Q: The target is a bacterial DUF2249 domain-containing protein: MTLAEIVVDGRGLEHPEPLERVLAALDELQPGQQLRFLIHRQPYPLYDILHRHHYRYKVTEVTDGNFEILISPP

The starting nanobody, numbered sequentially, is: QVQLVESGGGMVQPGGSLRLSCAASGFTIRFSDMSWVRRAPGKGPEWVSTISFLRGTKSYADSVKGRFTISRDNAKNTLYLQMNSLKPEDTALYYCTADVLDSLFPDDGLFLYWGQGTQVTVSS

Here is the predicted structure of the unmutated complex.
């Protein structure tokens, strides 16, 4: 059984709203579930937070400065 | 503007208790890891306790485990430190710190802020 992927779309939103939304979603992320974060700029503070809390993530630049971060629980 | 203001310090006898507060403004503590750090006379800063914004995980220095309890109230935007069974060696200036999502030109960042501190004195 696979849990549905959580999607947080922060594109077009001003700081700090995109990061606050993805951080709130991290609290709801369950084992075996992934979170996909969409953003229009590099979310450098997110990477520090993810590292500090032992999350794994993969960053993909999708198009012209848009990024997709796929986040997995530790 | 980010600000942290500690309160609740004072003089207390050994074995006594105090509750410290750290009122935050200019950001929501909901998304910040927060810590207490103390500085005893003639010594450098010593980490005391941290509460994670994620799931509320708490950690403590060995010297305070079982005696101190860190907590937070997101609705009041306030961090607390309950200090029980106080000893003379707990005498220090106690600071609140927070890792805050903030925006500084040209990029967003995670920045460490400190309060001004509140004095705790444990003596007969």

All structures and binding outcomes here are computed, not measured.

For binding, is F31->I/F53->H/D102->K/L110->Y an improvement or a regression over the start, our first reference?

A: A large predicted regression. In the reference, binder F31 rests against target E20, L23 and A24, while binder F53 and L110 meet target I49. The variant cannot be placed reliably, so its contacts offer no explanation.

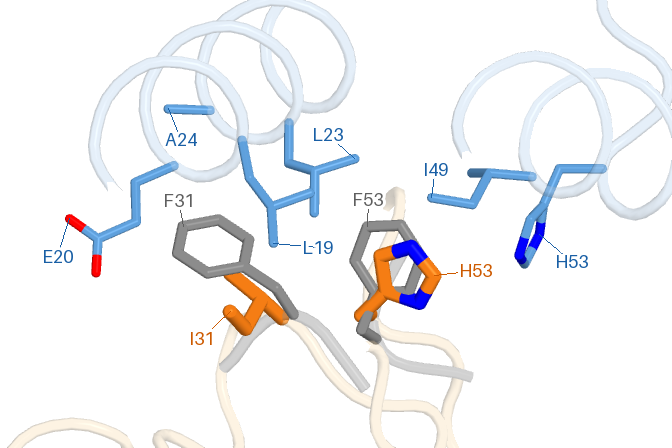
F53->H and F31->I near target E20, L23 and I49, with old side chains gray, new ones orange and target residues blue. Only one of the repeated predictions is pictured each time, with dashes for its possible hydrogen bonds; a bond that most other predictions lack is treated as absent in the text.

Q: Is the binder improved by F53->L/L101->V/D102->L/S103->N?

A: It appears so, by a wide predicted margin, and this becomes the reference. Binder L53 still covers target L23 and I49, and the shorter V101 trades target I49 for H15. The backbones of binder L102 and L104 gain hydrogen bonds to target H15. CDR3 may sit better there, though no substitution can be credited alone.

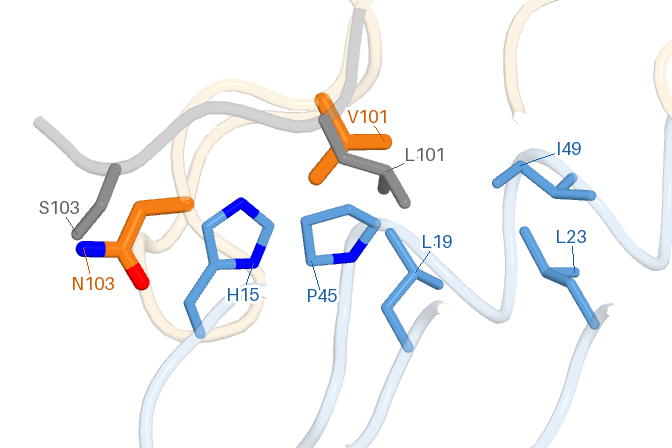
L101->V and S103->N with target H15, L19, P45 and I49.

Q: D107->P: keep or toss?

A: Keep; predicted binding improves, making this the reference. The aspartate only grazes target Y44, and the proline has no lasting contact. Binder D108 settles against target P45, while binder D33 loses its salt bridge to target R52. Proline restricts the backbone, so it may help by shaping the loop.

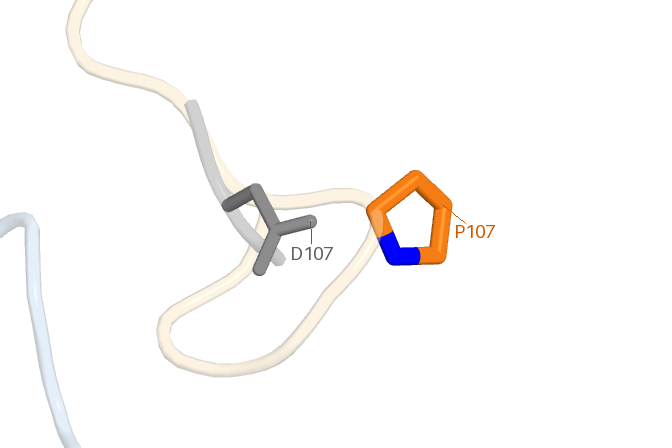
D107->P, with the old binder overlaid on the new pose and no target residue near enough to draw.

Q: Is T28->I/L104->F/F105->W/L110->G an upgrade over the reference?

A: No, it's a steep predicted downgrade. Binder L104 nestles among target H15, P18, L19, P43 and P45, and binder F105 lies along target I39, H40 and R41. In the variant the pose shifts, with F104 disengaged and W105 moved to target Y44. The larger rings may not fit together.

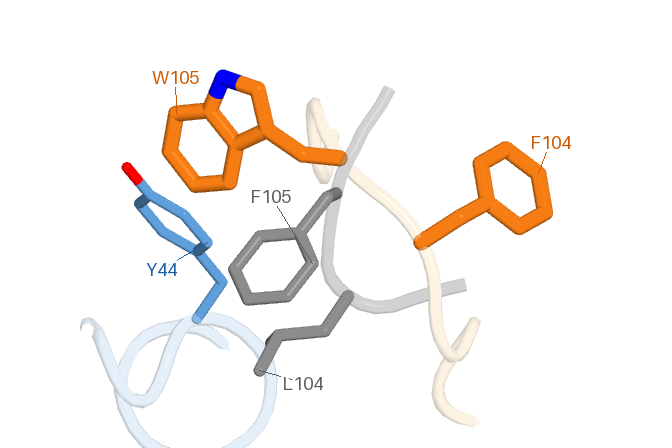
F105->W and L104->F with target Y44, the old binder overlaid on the new pose.

Q: Is L102->Q/N103->Y/L104->M/G109->F an improvement or a regression?

A: Neither; it is predicted to perform on par, so the reference stays. Binder positions 102 and 104 let go of the target, while Y103 leans on target H15 and P16. That new aromatic contact may offset the losses.

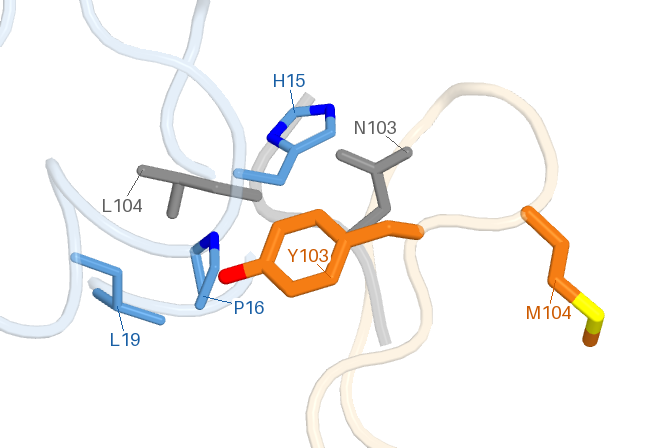
L104->M and N103->Y with target H15, P16 and L19, the old binder overlaid on the new pose.

Q: Does P106->E/G109->S/L110->Y/F111->L improve the binder?

A: The predictions say so, and it becomes the reference. Binder E106 forms a salt bridge with target R41, which proline only brushes. Where L110 skims target D48, I49 and R52, tyrosine lies against them and hydrogen-bonds to R52. Binder D33 also regains its salt bridge. Binder S109 and L111 make little or no contact, so E106 and Y110 are the likelier contributors.

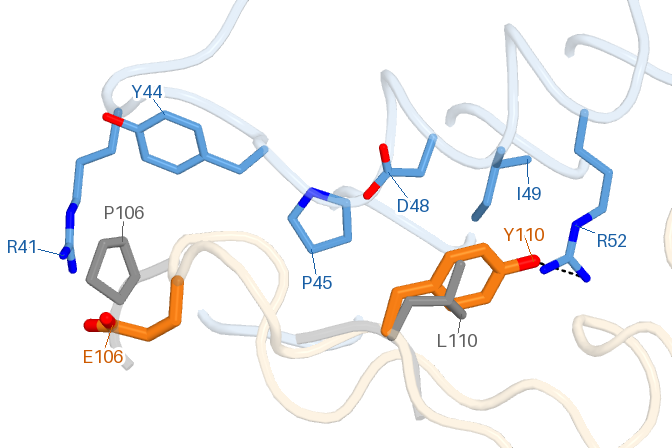
L110->Y and P106->E with target R41, D48, I49 and R52.

Q: N103->S/L104->V/F105->G/Y110->W: keep or toss?

A: Toss; modelled binding worsens sharply. Binder V104 no longer reaches target H15, P18 or L19, and glycine removes the ring lying along target I39 to R41. Binder W110 hydrogen-bonds to target D48 instead of R52, and binder D99 loses its salt bridge to that arginine. Reduced nonpolar burial probably contributes.

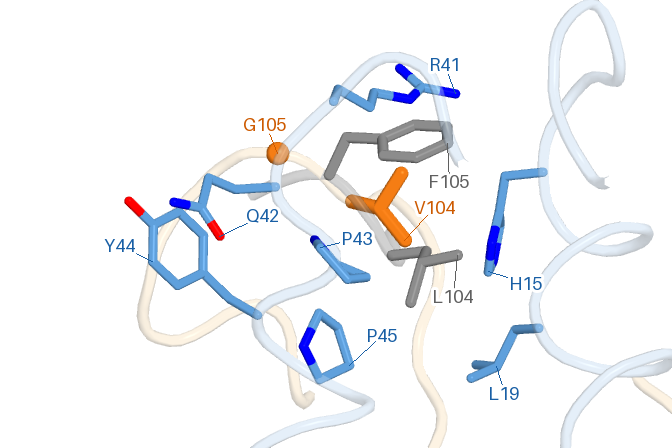
L104->V and F105->G with target H15, L19, R41, Q42 and P45.

Q: Is F31->Y/L102->R/F105->W/S109->I an upgrade?

A: No, it's a large computed downgrade. Binder Y31 adds a hydrogen bond to target E20, and W105 keeps the phenylalanine's partners. However, binder V101 loses target H15, and the bridge from binder D99 to target R52 breaks. Local gains seem to be outweighed by disruption elsewhere.

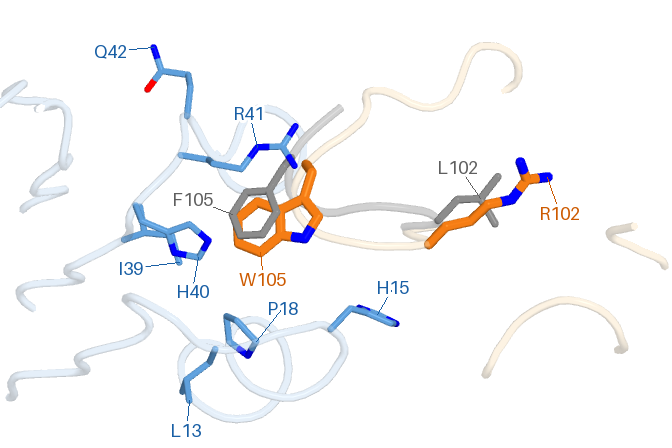
F105->W and L102->R with target H15, P18, I39, H40 and R41.

Q: Is R30->K/V101->T/L104->M/E106->V an improvement or a regression?

A: A predicted regression. Binder K30 preserves the salt bridge to target D27, T101 keeps valine's contacts, and M104 keeps most of leucine's. The clearest loss is the salt bridge to target R41, which uncharged V106 cannot make, though threonine's polarity beside target L19 could also cost something.

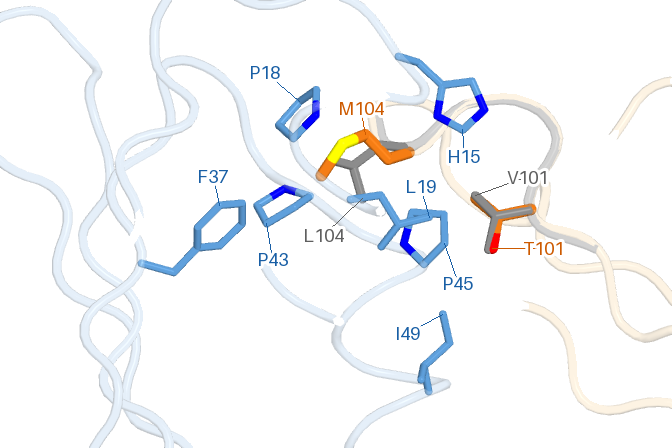
L104->M and V101->T with target H15, P18, L19, F37 and P45.

Q: Is the binder improved by T28->N/S52->G/D99->I/Y110->K?

A: It appears not; predicted binding worsens. Binder I99 gives up the aspartate's salt bridge to target R52. Binder K110 pairs with target D48, but puts a positive charge near target R52, where tyrosine offers a hydrogen bond. Both changes plausibly leave that arginine in poorer surroundings.

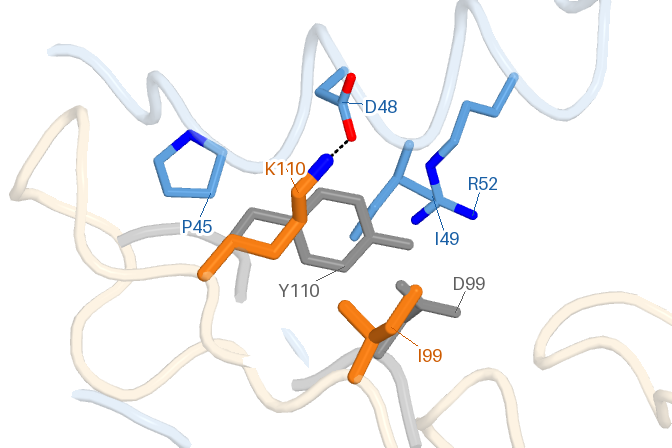
Y110->K and D99->I with target D48, I49 and R52.

Q: R55->S: keep or toss?

A: Either; expected binding is about the same, and the reference keeps R55. Serine loses the arginine's hydrogen bonds to the backbone of target D27 and L29, but its own backbone still bonds to D27. The long side chain therefore seems dispensable.

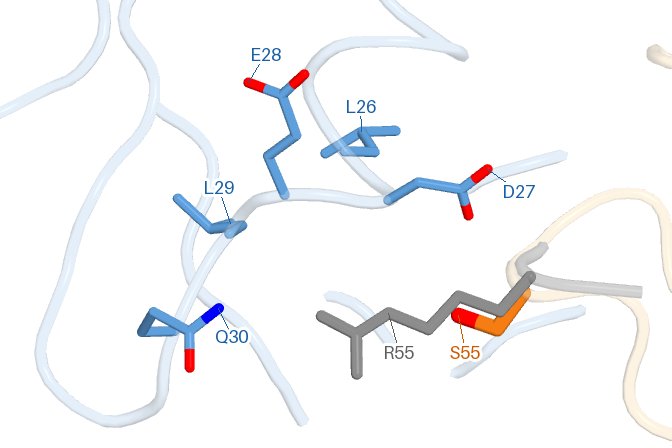
R55->S with target L26 through Q30.

Q: Is L54->K/D99->Q/P107->S/Y110->W an upgrade?

A: No, it's a severe predicted downgrade, with no trustworthy pose to inspect. In the reference, binder L54 tucks against target L26, H53 and Y55, while binder D99 and Y110 hold target R52. Adding a charge at the first site and removing one at the second could hurt, but that is conjecture.

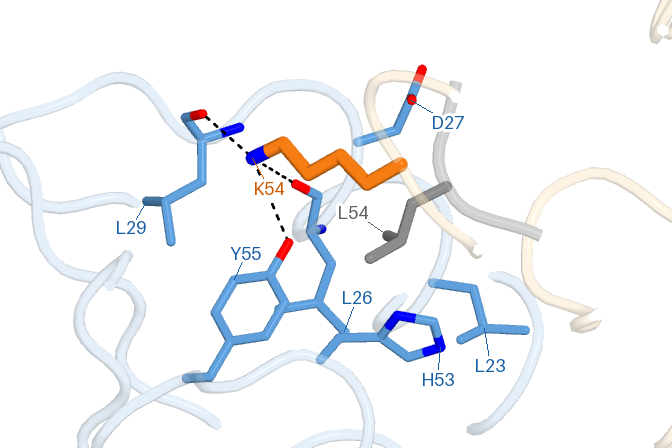
L54->K with target L26, D27, H53 and Y55.

Q: Is V101->I/F105->L/P107->M/Y110->R an improvement or a regression?

A: A large regression, as modelled. Binder L105 retains target I39 and H40 but misses R41. Binder R110, like the earlier lysine, pairs with target D48 while bringing positive charge near target R52, whose bridge to binder D99 disappears. A new salt bridge may not pay when a like charge sits next door.

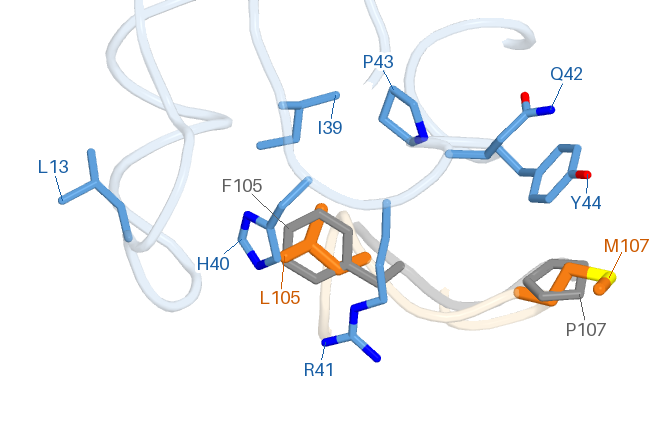
F105->L and P107->M with target I39, H40, R41 and Y44.

Q: Does R55->G/V101->L/E106->P/Y110->L improve the binder?

A: It appears not; predicted binding falls steeply. Binder positions 101, 106 and 110 revert to their starting residues, removing the glutamate that pairs with target R41 and the tyrosine that bonds to target R52. No dependable pose emerges, so the cause stays uncertain.

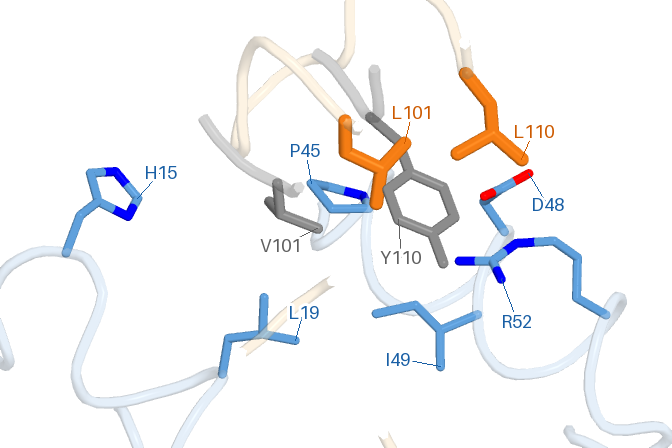
V101->L and Y110->L with target H15, L19, I49 and R52.

Q: S52->E/L53->F/L102->D/P107->D: keep or toss?

A: Toss; computed binding is far worse. Binder E52 and F53 both press on target H53, but binder R30 loses its salt bridge to target D27. Binder D107 only skims target Y44, against which the reference's proline rests. Extra bulk in CDR2 may unsettle nearby contacts, and the added negative charge may also matter.

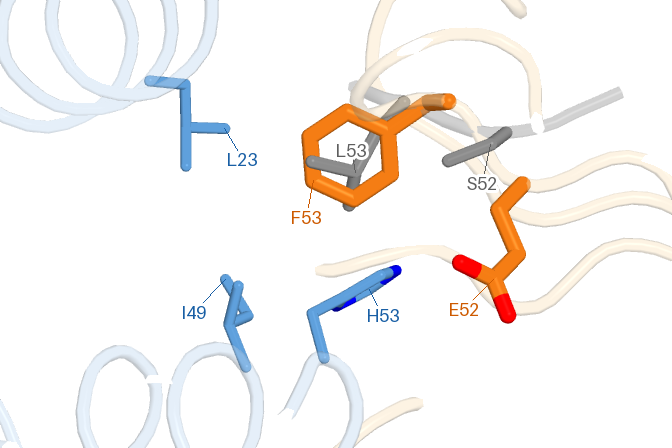
L53->F and S52->E with target L23, I49 and H53.

Q: Is D33->L/L53->T/V101->F/E106->V an upgrade?

A: No, it's a major predicted downgrade. Replacing binder D33 and E106 removes salt bridges to target R52 and R41. Binder T53 bonds to target D27 instead of covering L23 and I49. Binder F101 reaches those nonpolar residues but abandons target H15, and its new contacts apparently cannot repay the losses.

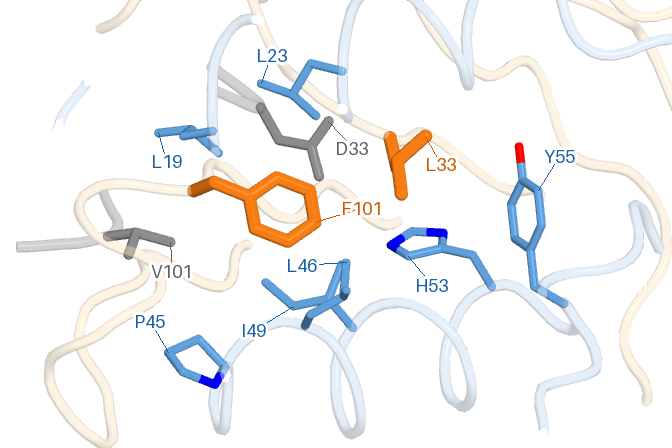
V101->F and D33->L with target L19, L23, I49, H53 and Y55.

Q: Is S52->R/V101->T/L102->N/S109->M an improvement or a regression?

A: A large predicted regression. The binder's new R52 sits near the target's own R52, suggesting repulsion that serine avoids. Binder N102 loses the backbone hydrogen bond to target H15, and binder D33 loses its bond to target H53. Binder T101 again keeps valine's contacts.

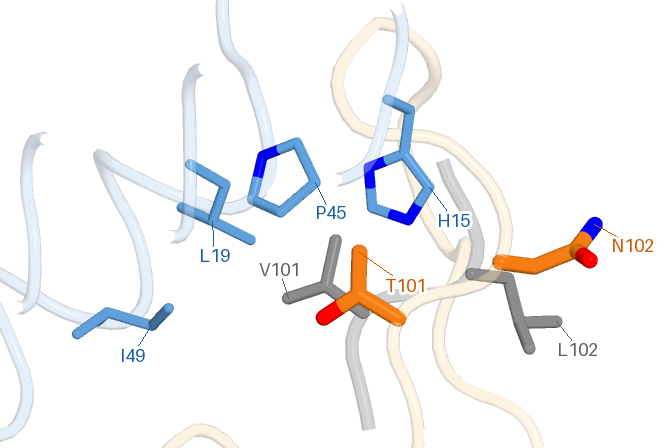
V101->T and L102->N with target H15, L19 and P45.

Q: Is the binder improved by S52->Y/V101->L/L104->I/S109->R?

A: It appears not; modelled binding is much worse. Binder Y52 settles on target H53, but L101 loses target H15 and L19, and I104 loses target P18 and the backbone bond with Y44. Binder D99's salt bridge goes too. Side-chain shape seems to matter here, beyond being nonpolar.

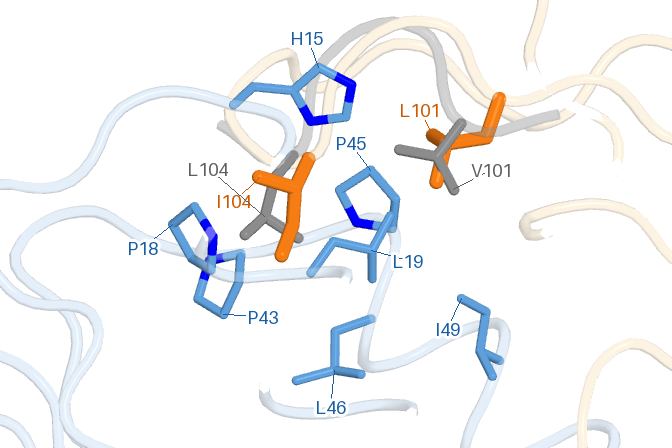
L104->I and V101->L with target H15, P18, L19, P43 and P45.

Q: Which design is best overall?

A: The one from round six, predicted to bind far better than the start, with a confidently modelled interface. It carries F53->L/L101->V/D102->L/S103->N/P106->E/D107->P/G109->S/L110->Y/F111->L.

Its sequence is: QVQLVESGGGMVQPGGSLRLSCAASGFTIRFSDMSWVRRAPGKGPEWVSTISLLRGTKSYADSVKGRFTISRDNAKNTLYLQMNSLKPEDTALYYCTADVVLNLFEPDSYLLYWGQGTQVTVSS

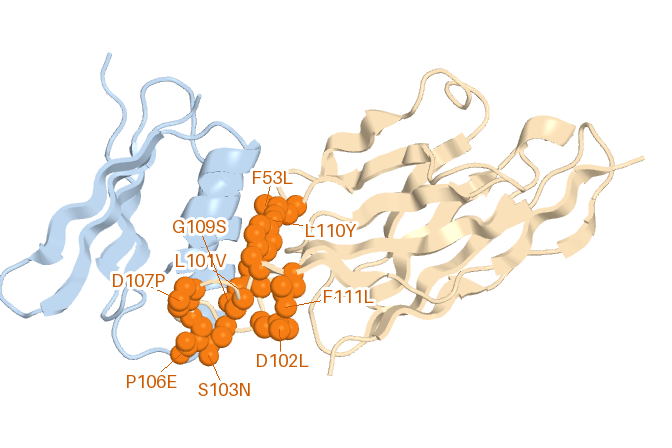
The whole final complex, with the target pale blue, the binder pale orange and side chains that differ from the start as orange spheres.

Q: What does this target want from a binder?

A: The predictions favor well-fitted nonpolar side chains: binder F31 and L53 around target L23, binder L54 against target L26 and Y55, binder V101 and L104 beside target H15 and L19, and binder F105 along target I39 to R41. They also favor a CDR3 backbone that hydrogen-bonds to target H15 and Y44, with proline at binder position 107.

Around these, they favor complementary polar partners: a positive residue at binder 30 for target D27, acids at binder 33 and 99 for target R52, glutamate at binder 106 for target R41, and tyrosine at binder 110 across target D48, I49 and R52. Binder position 55 tolerates serine.

Designs fare worse in the predictions when they put positive charge near target R52, remove those acids, enlarge binder V101 or replace binder F105. Only D107->P and R55->S are tested alone, so the other preferences are inferred from contacts and grouped substitutions.